# A helical minibinder against a Klebsiella pneumoniae glycosyltransferase

Target, a Klebsiella pneumoniae glycosyltransferase or possibly one domain of it: MEPSELQHKIKKILAVGRLTYQKNFHRLINLWSKIDSTGWELCIVGEGDDYESLINLCQRLELNNIKIKKPDKNIQLLYKESSVLVMTSRYEGLPMVLIESKNFGLPVIAFDCKTGPAEIISNDGYLVDYSNDCEFLIKLEKLMFNHELRKELSLNAIKNSKELLL

Starting binder, 63 residues: MTEEKKILREILKKIFMDLIDAYDDVDKFKKKNPNPEYEELYKEVLEVLAKLIKAVRALIKRI

In silico complex, binder last:
Amino acid sequence: MEPSELQHKIKKILAVGRLTYQKNFHRLINLWSKIDSTGWELCIVGEGDDYESLINLCQRLELNNIKIKKPDKNIQLLYKESSVLVMTSRYEGLPMVLIESKNFGLPVIAFDCKTGPAEIISNDGYLVDYSNDCEFLIKLEKLMFNHELRKELSLNAIKNSKELLL
Amino acid sequence: MTEEKKILREILKKIFMDLIDAYDDVDKFKKKNPNPEYEELYKEVLEVLAKLIKAVRALIKRI
Repeated sequence: MEPSELQHKIKKILAVGRLTYQKNFHRLINLWSKIDSTGWELCIVGEGDDYESLINLCQRLELNNIKIKKPDKNIQLLYKESSVLVMTSRYEGLPMVLIESKNFGLPVIAFDCKTGPAEIISNDGYLVDYSNDCEFLIKLEKLMFNHELRKELSLNAIKNSKELLL
Repeated sequence: MTEEKKILREILKKIFMDLIDAYDDVDKFKKKNPNPEYEELYKEVLEVLAKLIKAVRALIKRI
């Protein structure tokens, strides 16, 4: 992704993965309910056994700006247009979504679960202690409300994506 | 929403943003300057800022 293409990013938070215990999108939705997300959309892309329980959680929390979408071949359009990628997984092996997002200038925020996020996230995102919901909220709010920071982290992500090709 | 509530909301949002920035600044300083002697002080500062952020967030939601 070329730096000049960053102007196409909109107020969208992206999360990508199977709708299962591992990815723990319930934790993400609960965190989202505590933020003033006016003008923002949370887009969760995936499918899995947790779909109905995630929909029910959104309804219980009265959240109208969350979309849960099935995977499709055009995920790259979502990476290009989204402003932040989030990950609330309980555990990972090698989280390829964090690596792929760098190519699209997508700043990330993730809990420091085992394993992968700590080795992938650098000056292009926030790595948050796994037990610290408060810190995650604060850092996500900073990313959402500080366009200059997002722009800086996006440029760092693009630069870092070229280094990962080694 | 009345004009007075709009102005108060904007004041509170500015306070909120400054507290978010302060929290991040302290956290960055702690990570760049790890020192066991100051670990408890860092924890206390971050905890105070987090409590203020939570309180201001709640105030913004009320109006």

The site centres on a target helix carrying E135, I138, K139, E141, K142 and F145, with Y126 on a nearby strand. Binder helix 1 meets it through a row of hydrophobic side chains and the acids D21, D24 and D27, while helix 2 contributes I53 and R57.

All structures and binding effects here are computed, not measured, and may be mistaken. Each design adds edits to the parent sequence, meaning the best one so far, and is compared with it.

## The face around target I138, E141 and F145

The first design combines F16H and P36G. Binder F16 rests against target E141, and binder P36 has no stable contact with the target. The pair makes predicted binding about the same, and the parent sequence stays. H16 hydrogen-bonds to target E141 and touches F145, while G36 makes no lasting contact. A polar ring may be an adequate substitute for phenylalanine beside this carboxylate.

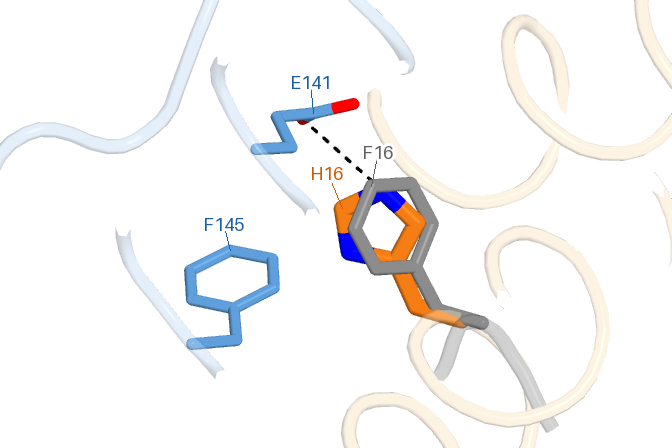
F16H beside target E141 and F145, with the old side chain in gray, the new one in orange and target residues in blue. Each close-up shows one of several predicted models, with close polar atoms joined by dashes; only those that persist from model to model count as bonds in the text.

Next come I20R and R57E. Binder I20 lies against target I138 and K142, and binder R57 forms a salt bridge with E141. Applied together, the edits yield a much looser predicted binder and are dropped. The variant has no reliable modelled placement. Charge repulsion is a plausible cause, since arginine would sit by target K142 and glutamate would face E141.

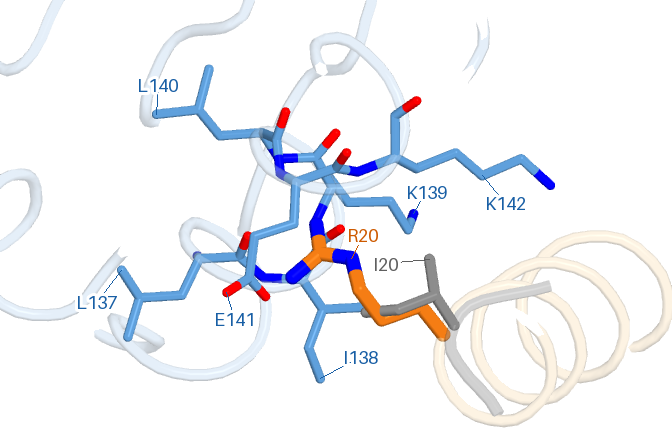
I20R overlaid on the earlier design's pose, with target L137, I138, K139, L140, E141 and K142.

K51A and I53V both alter helix 2, where binder K51 has no regular target partner and I53 touches target I138. If these edits are made, the binder is expected to bind better, and this design becomes the parent sequence. V53 still reaches target I138, and A51 stays off the interface. The smaller valine may fit more comfortably, or alanine may steady the helix, but the contacts do not distinguish these explanations.

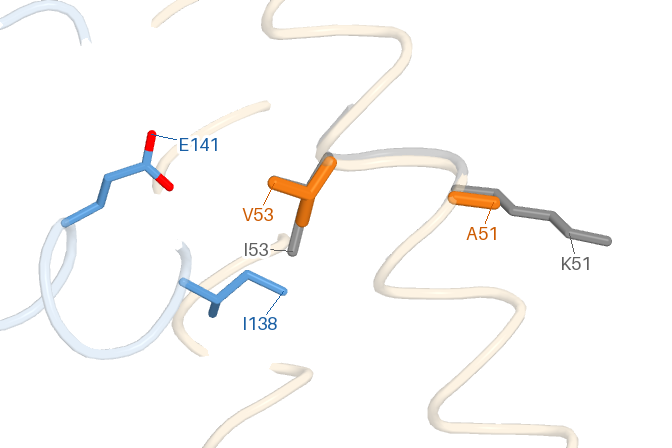
I53V and K51A, shown with target I138 and E141.

F16H is now paired with D24K. In the parent sequence, binder F16 touches target E141 and F145, while D24 hydrogen-bonds to target Y126 and forms salt bridges with K139 and K142. What the pair does to predicted binding is reduce it sharply, so it is discarded. No dependable complex emerges. Because F16H was tolerated earlier, suspicion falls on D24K, which would put a positive charge between two target lysines.

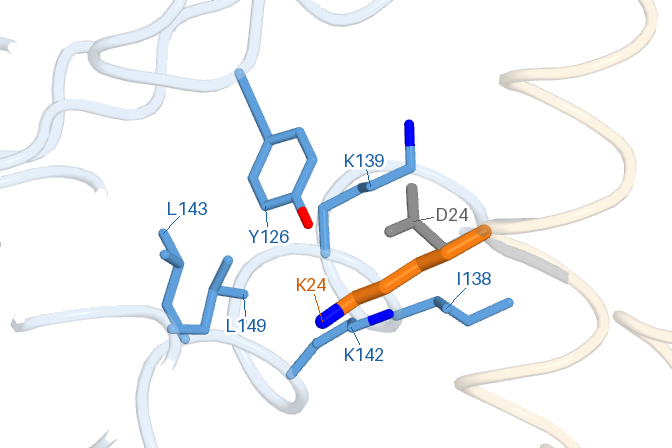
D24K overlaid on the earlier design's pose, with target Y126, I138, K139, K142, L143 and L149.

F16L and V48A replace the binder ring that spans target E141 and F145, along with a valine that has no lasting target contact. This variant is predicted to be a weaker binder than the parent sequence and is set aside. L16 keeps target F145 but loses E141, and A48 remains out of contact. Leucine may cover this surface less well than a flat ring, although V48A could also affect the binder's fold.

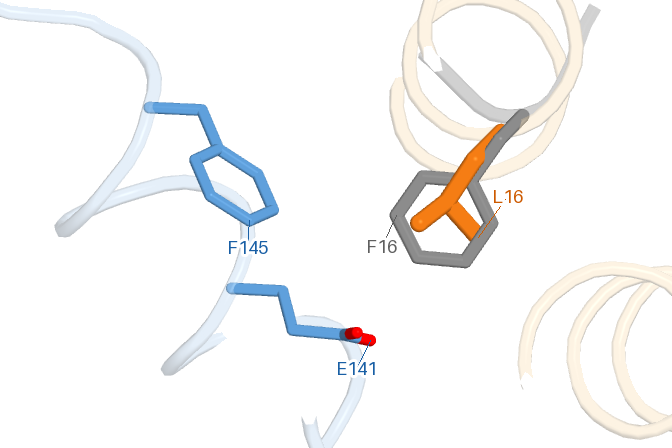
F16L beside target E141 and F145.

## Target K142 and the neighbouring helical surface

The next design carries D21E and V53I. Binder D21 is salt-bridged to target K142, and V53 sits against I138. For the complex, this is a strongly affinity-reducing change in the prediction, and it is not kept. E21 holds the salt bridge and adds a hydrogen bond to target N146, and I53 still touches I138. However, binder D24 loses its hold on target Y126. The larger side chains may shift the binder, and V53I also undoes half of the earlier favorable pair.

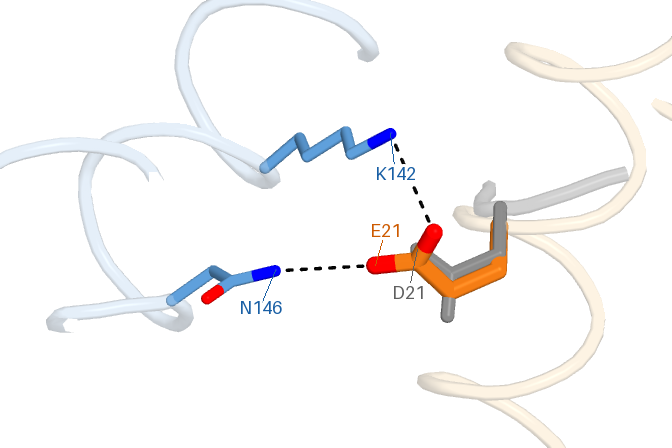
D21E with target K142 and N146.

K31H and A50F change a binder lysine near the similarly charged target K139 and an alanine that only grazes target C134 and I138. They make predicted binding much weaker, leaving the parent sequence in place. The variant cannot be positioned with confidence. Removing a repulsive charge would ordinarily help, so the likelier problem is a phenylalanine too bulky for the space at binder position 50.

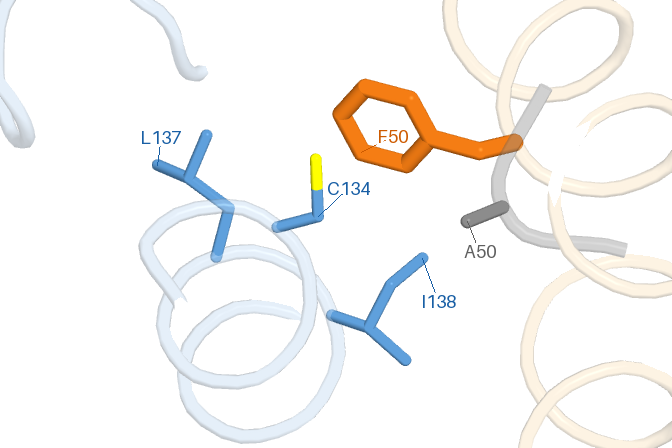
A50F with target C134, L137 and I138.

M17I and D18P are neighbours in helix 1. Binder M17 leans on target F145, and D18 has no consistent target contact. Applied to this binder, they yield a tighter predicted complex and are carried forward. I17 keeps target F145, and P18 does not engage the target. Elsewhere, binder R9 gains a salt bridge with target D36, and R57 gains contact with I35 and L137. Proline usually disturbs a helix, so a small change in helix geometry might be involved, but neither edit is tested alone.

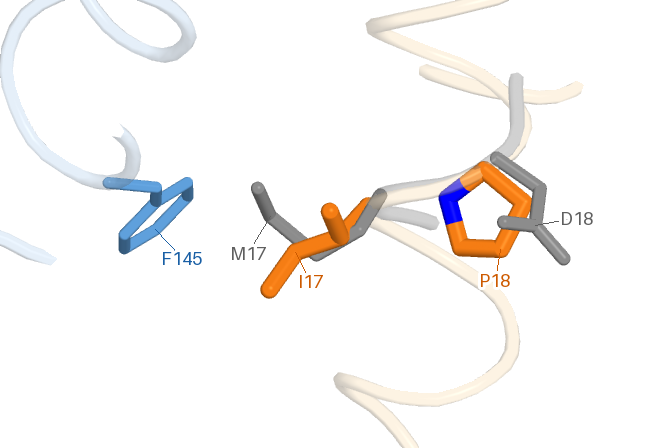
M17I and D18P, shown with target F145.

R9K and F16L follow. Binder R9 pairs with target D36, and F16 still lies across E141 and F145. If both edits are made, the binder is expected to bind worse, so neither is retained. K9 preserves the salt bridge, whereas L16 again touches only target F145. This repeated pattern suggests that the ring is useful, though lysine may share the blame.

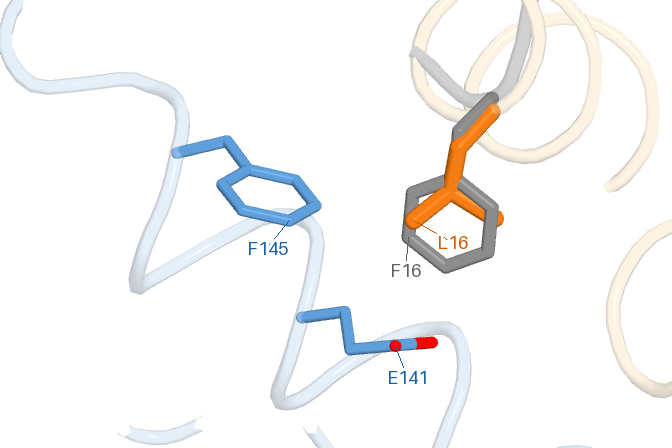
F16L against target E141 and F145.

## Helix 2, target C134 and the K34 to D36 edge

K54E and K61M replace two binder lysines. K54 has no settled target partner, while K61 hydrogen-bonds to the backbone of target S33 and I35 and lies along K34 and I35. The computed effect on binding is to improve it, and the design becomes the parent sequence. E54 now touches target C134. M61 gives up the hydrogen bonds but extends across target K34, I35 and D36. A long, uncharged side chain may suit the spot beside K34 better, although either edit could supply the gain.

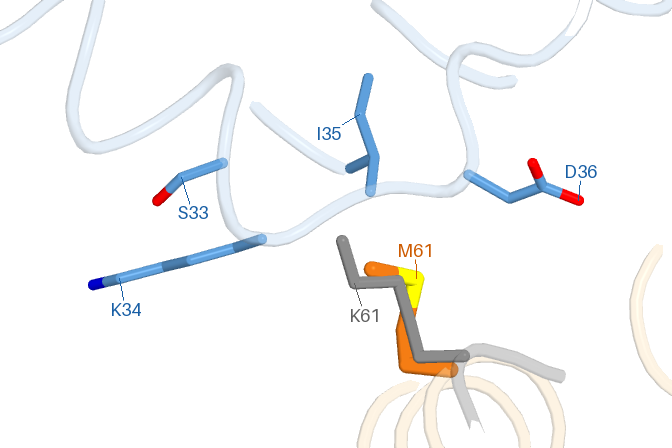
K61M with target S33, K34, I35 and D36.

In the design with E54D and R57Y, the outgoing binder glutamate touches target C134, and the arginine lies against I35 and L137 while pairing with E141. The variant is predicted to be a far weaker binder than the parent sequence and is dropped. Its placement on the target is uncertain. Tyrosine cannot reproduce the salt bridge, and the shorter aspartate may fall short of target C134.

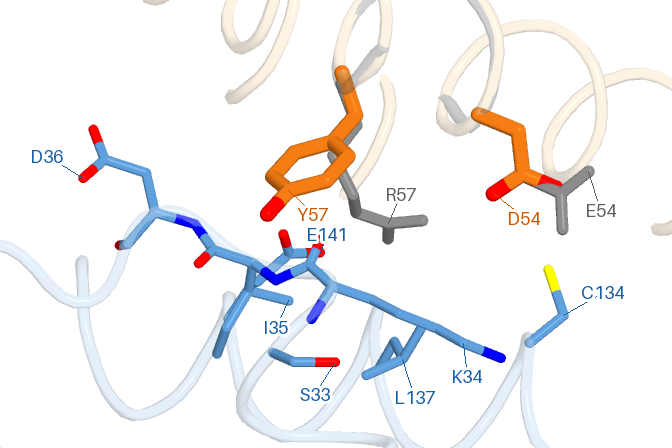
R57Y and E54D overlaid on the earlier design's pose, with target S33, K34, I35, D36, C134, L137 and E141.

A50Q and V53N introduce amides where binder A50 skims target C134 and I138 and V53 meets I138. In the modelled complex, this is a strongly affinity-reducing change, and the parent sequence stays. Q50 contacts target C134, and N53 still touches I138. Contact alone is evidently not enough: burying polar groups on this nonpolar patch probably costs hydration without offering good hydrogen bonds in return.

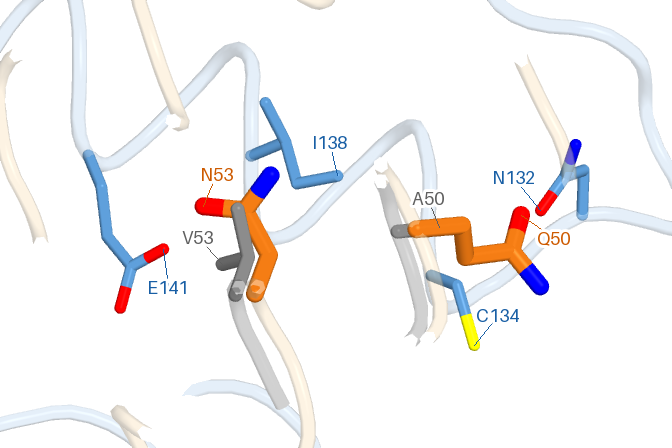
A50Q and V53N with target N132, C134, I138 and E141.

## The interface from target Y126 and K142 across to D36

D24E and E54H affect both helices. Binder D24 hydrogen-bonds to target Y126 and pairs with K142, and E54 rests on C134. The edits make predicted binding much weaker and are not adopted. E24 keeps the bond to target Y126 but moves its salt bridge to K139, while H54 loses steady contact with the target. Both the displaced carboxylate and the lost C134 contact could contribute.

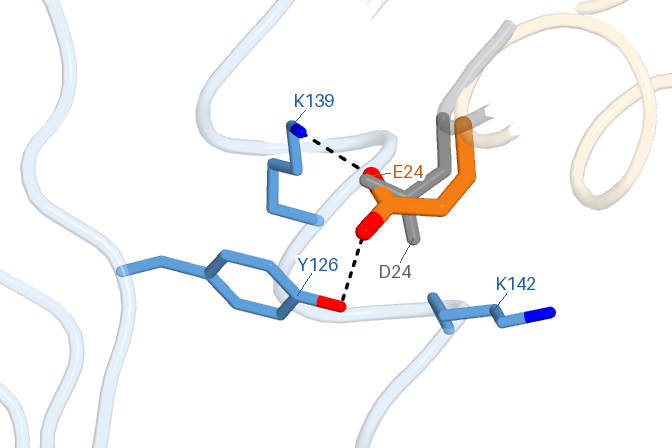
D24E with target Y126, K139 and K142.

I20V and R57V shorten two binder side chains. I20 now reaches target I138, E141, K142 and F145, and R57 links I35, L137 and E141. Applied to the parent sequence, the pair yields a far looser predicted binder and is discarded. No trustworthy arrangement of the complex is found. Valines would probably leave gaps at both positions, and R57V also removes the charge that complements target E141.

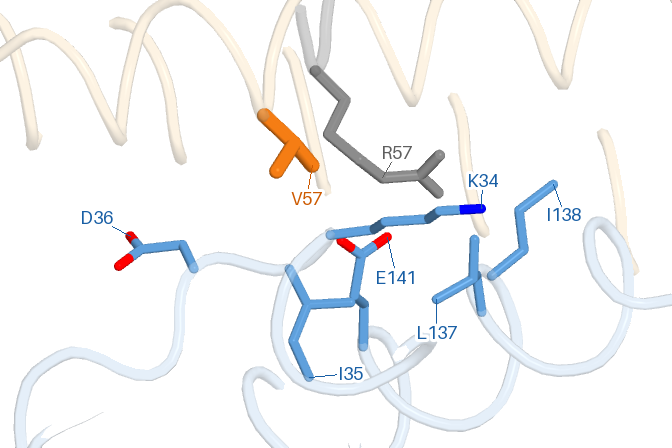
R57V with target K34, I35, D36, L137, I138 and E141.

D21L and E54K remove two binder acids, the first paired with target K142 and the second touching C134. If they are made, the binder is expected to bind much worse, so the parent sequence is unchanged. L21 touches target K142 without a salt bridge, K54 makes no stable contact, and binder D24 loses target Y126. A new salt bridge from binder K31 to target E135 apparently cannot make up for these losses.

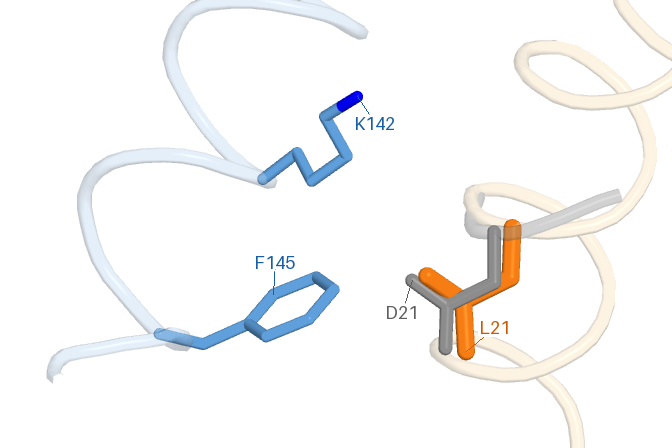
D21L with target K142 and F145.

I20A and M61I alter the binder isoleucine at the centre of the target helix and the methionine spanning target K34, I35 and D36. Their predicted effect on binding is to reduce it greatly, and they are left behind. A20 touches only target K142, and I61 only I35. Binder E54 also loses target C134. Both replacements probably lack the reach to cover the original surface.

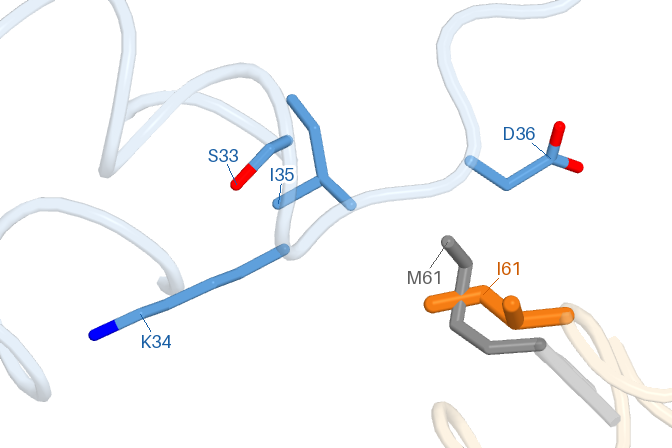
M61I with target S33, K34, I35 and D36.

R9K and R57H replace the binder arginines that pair with target D36 and E141, respectively. This variant is computed to be a much weaker binder than the parent sequence and is not kept. The model offers no convincing bound position. R9K preserved its salt bridge earlier, which points toward R57H: histidine is shorter and mostly neutral, so it is unlikely to serve target I35, L137 and E141 together.

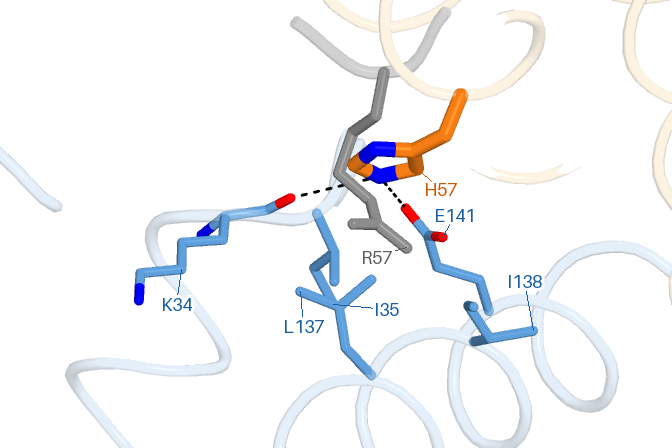
R57H with target K34, I35, L137, I138 and E141.

D24E is next combined with M61L. Binder D24 engages target Y126 and K142, and M61 covers K34, I35 and D36. For the complex, the pair is predicted to be affinity-reducing, and the parent sequence stands. E24 again switches its salt bridge to target K139, L61 retains only D36, and binder I20 loses target F145. The longer acid may misalign helix 1, while branched leucine seems to follow the target's edge less well than methionine.

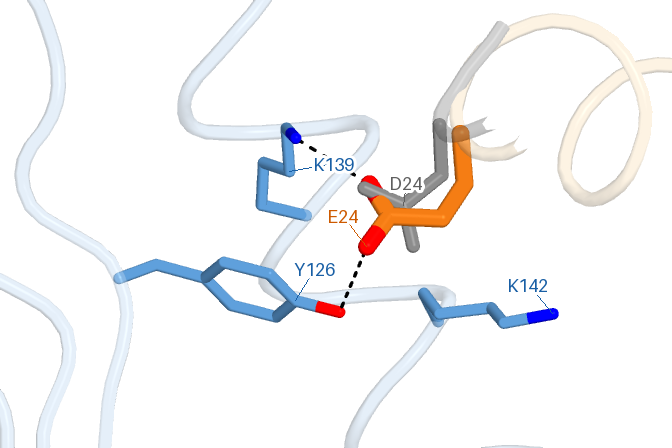
D24E beside target Y126, K139 and K142.

R9K and D24N change the binder's partner for target D36 and its link to Y126 and K142. They make predicted binding weaker and are dropped. K9 keeps its salt bridge. N24 hydrogen-bonds to target K139 and touches K142, but loses the Y126 bond and the charge pairing. Asparagine is nearly the same size as aspartate, so the missing charge is a likely cause, although R9K may contribute.

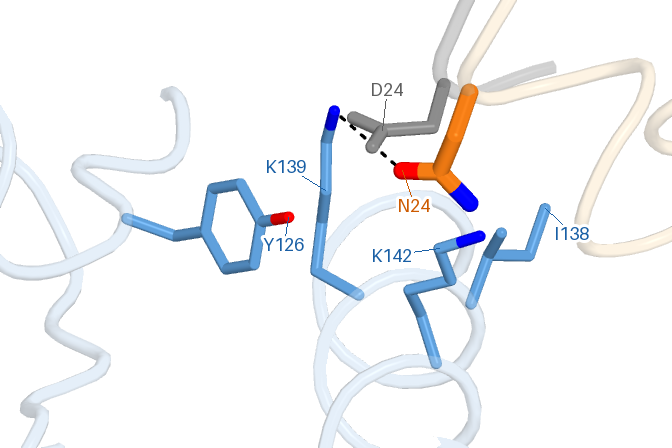
D24N with target Y126, I138, K139 and K142.

## What this target favors

The best design carries M17I, D18P, K51A, I53V, K54E and K61M. It has a confidently modelled interface and is predicted to bind far better than the starting binder.

Final sequence: MTEEKKILREILKKIFIPLIDAYDDVDKFKKKNPNPEYEELYKEVLEVLAALVEAVRALIMRI

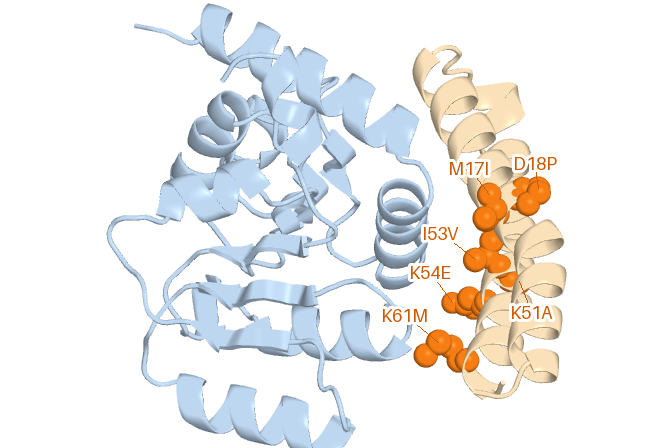
The final complex, with the target in pale blue, the binder in pale orange and side chains that differ from the start as orange spheres.

The predictions favor a hydrophobic centre with complementary charges around it, though the paired edits make each position's role an inference. On binder helix 1, they favor a ring at 16 beside target E141 and F145, isoleucine at 17 against F145, and isoleucine at 20 spanning I138 to F145. Aspartates at binder 21 and 24 complement target K142, with D24 also bonding to Y126, and binder R9 pairs with target D36.

On binder helix 2, they favor small nonpolar residues at 50 and 53 near target I138, and glutamate at 54 by C134. Arginine at binder 57 joins target I35, L137 and E141, and flexible methionine at 61 follows K34 to D36.

The predictions argue against lengthening or neutralizing binder D21 and D24, reversing the charge at 24, shrinking or charging I20, and replacing R57. They also disfavor leucine at binder 16, bulky or polar groups at 50 and 53, and branched side chains at 61.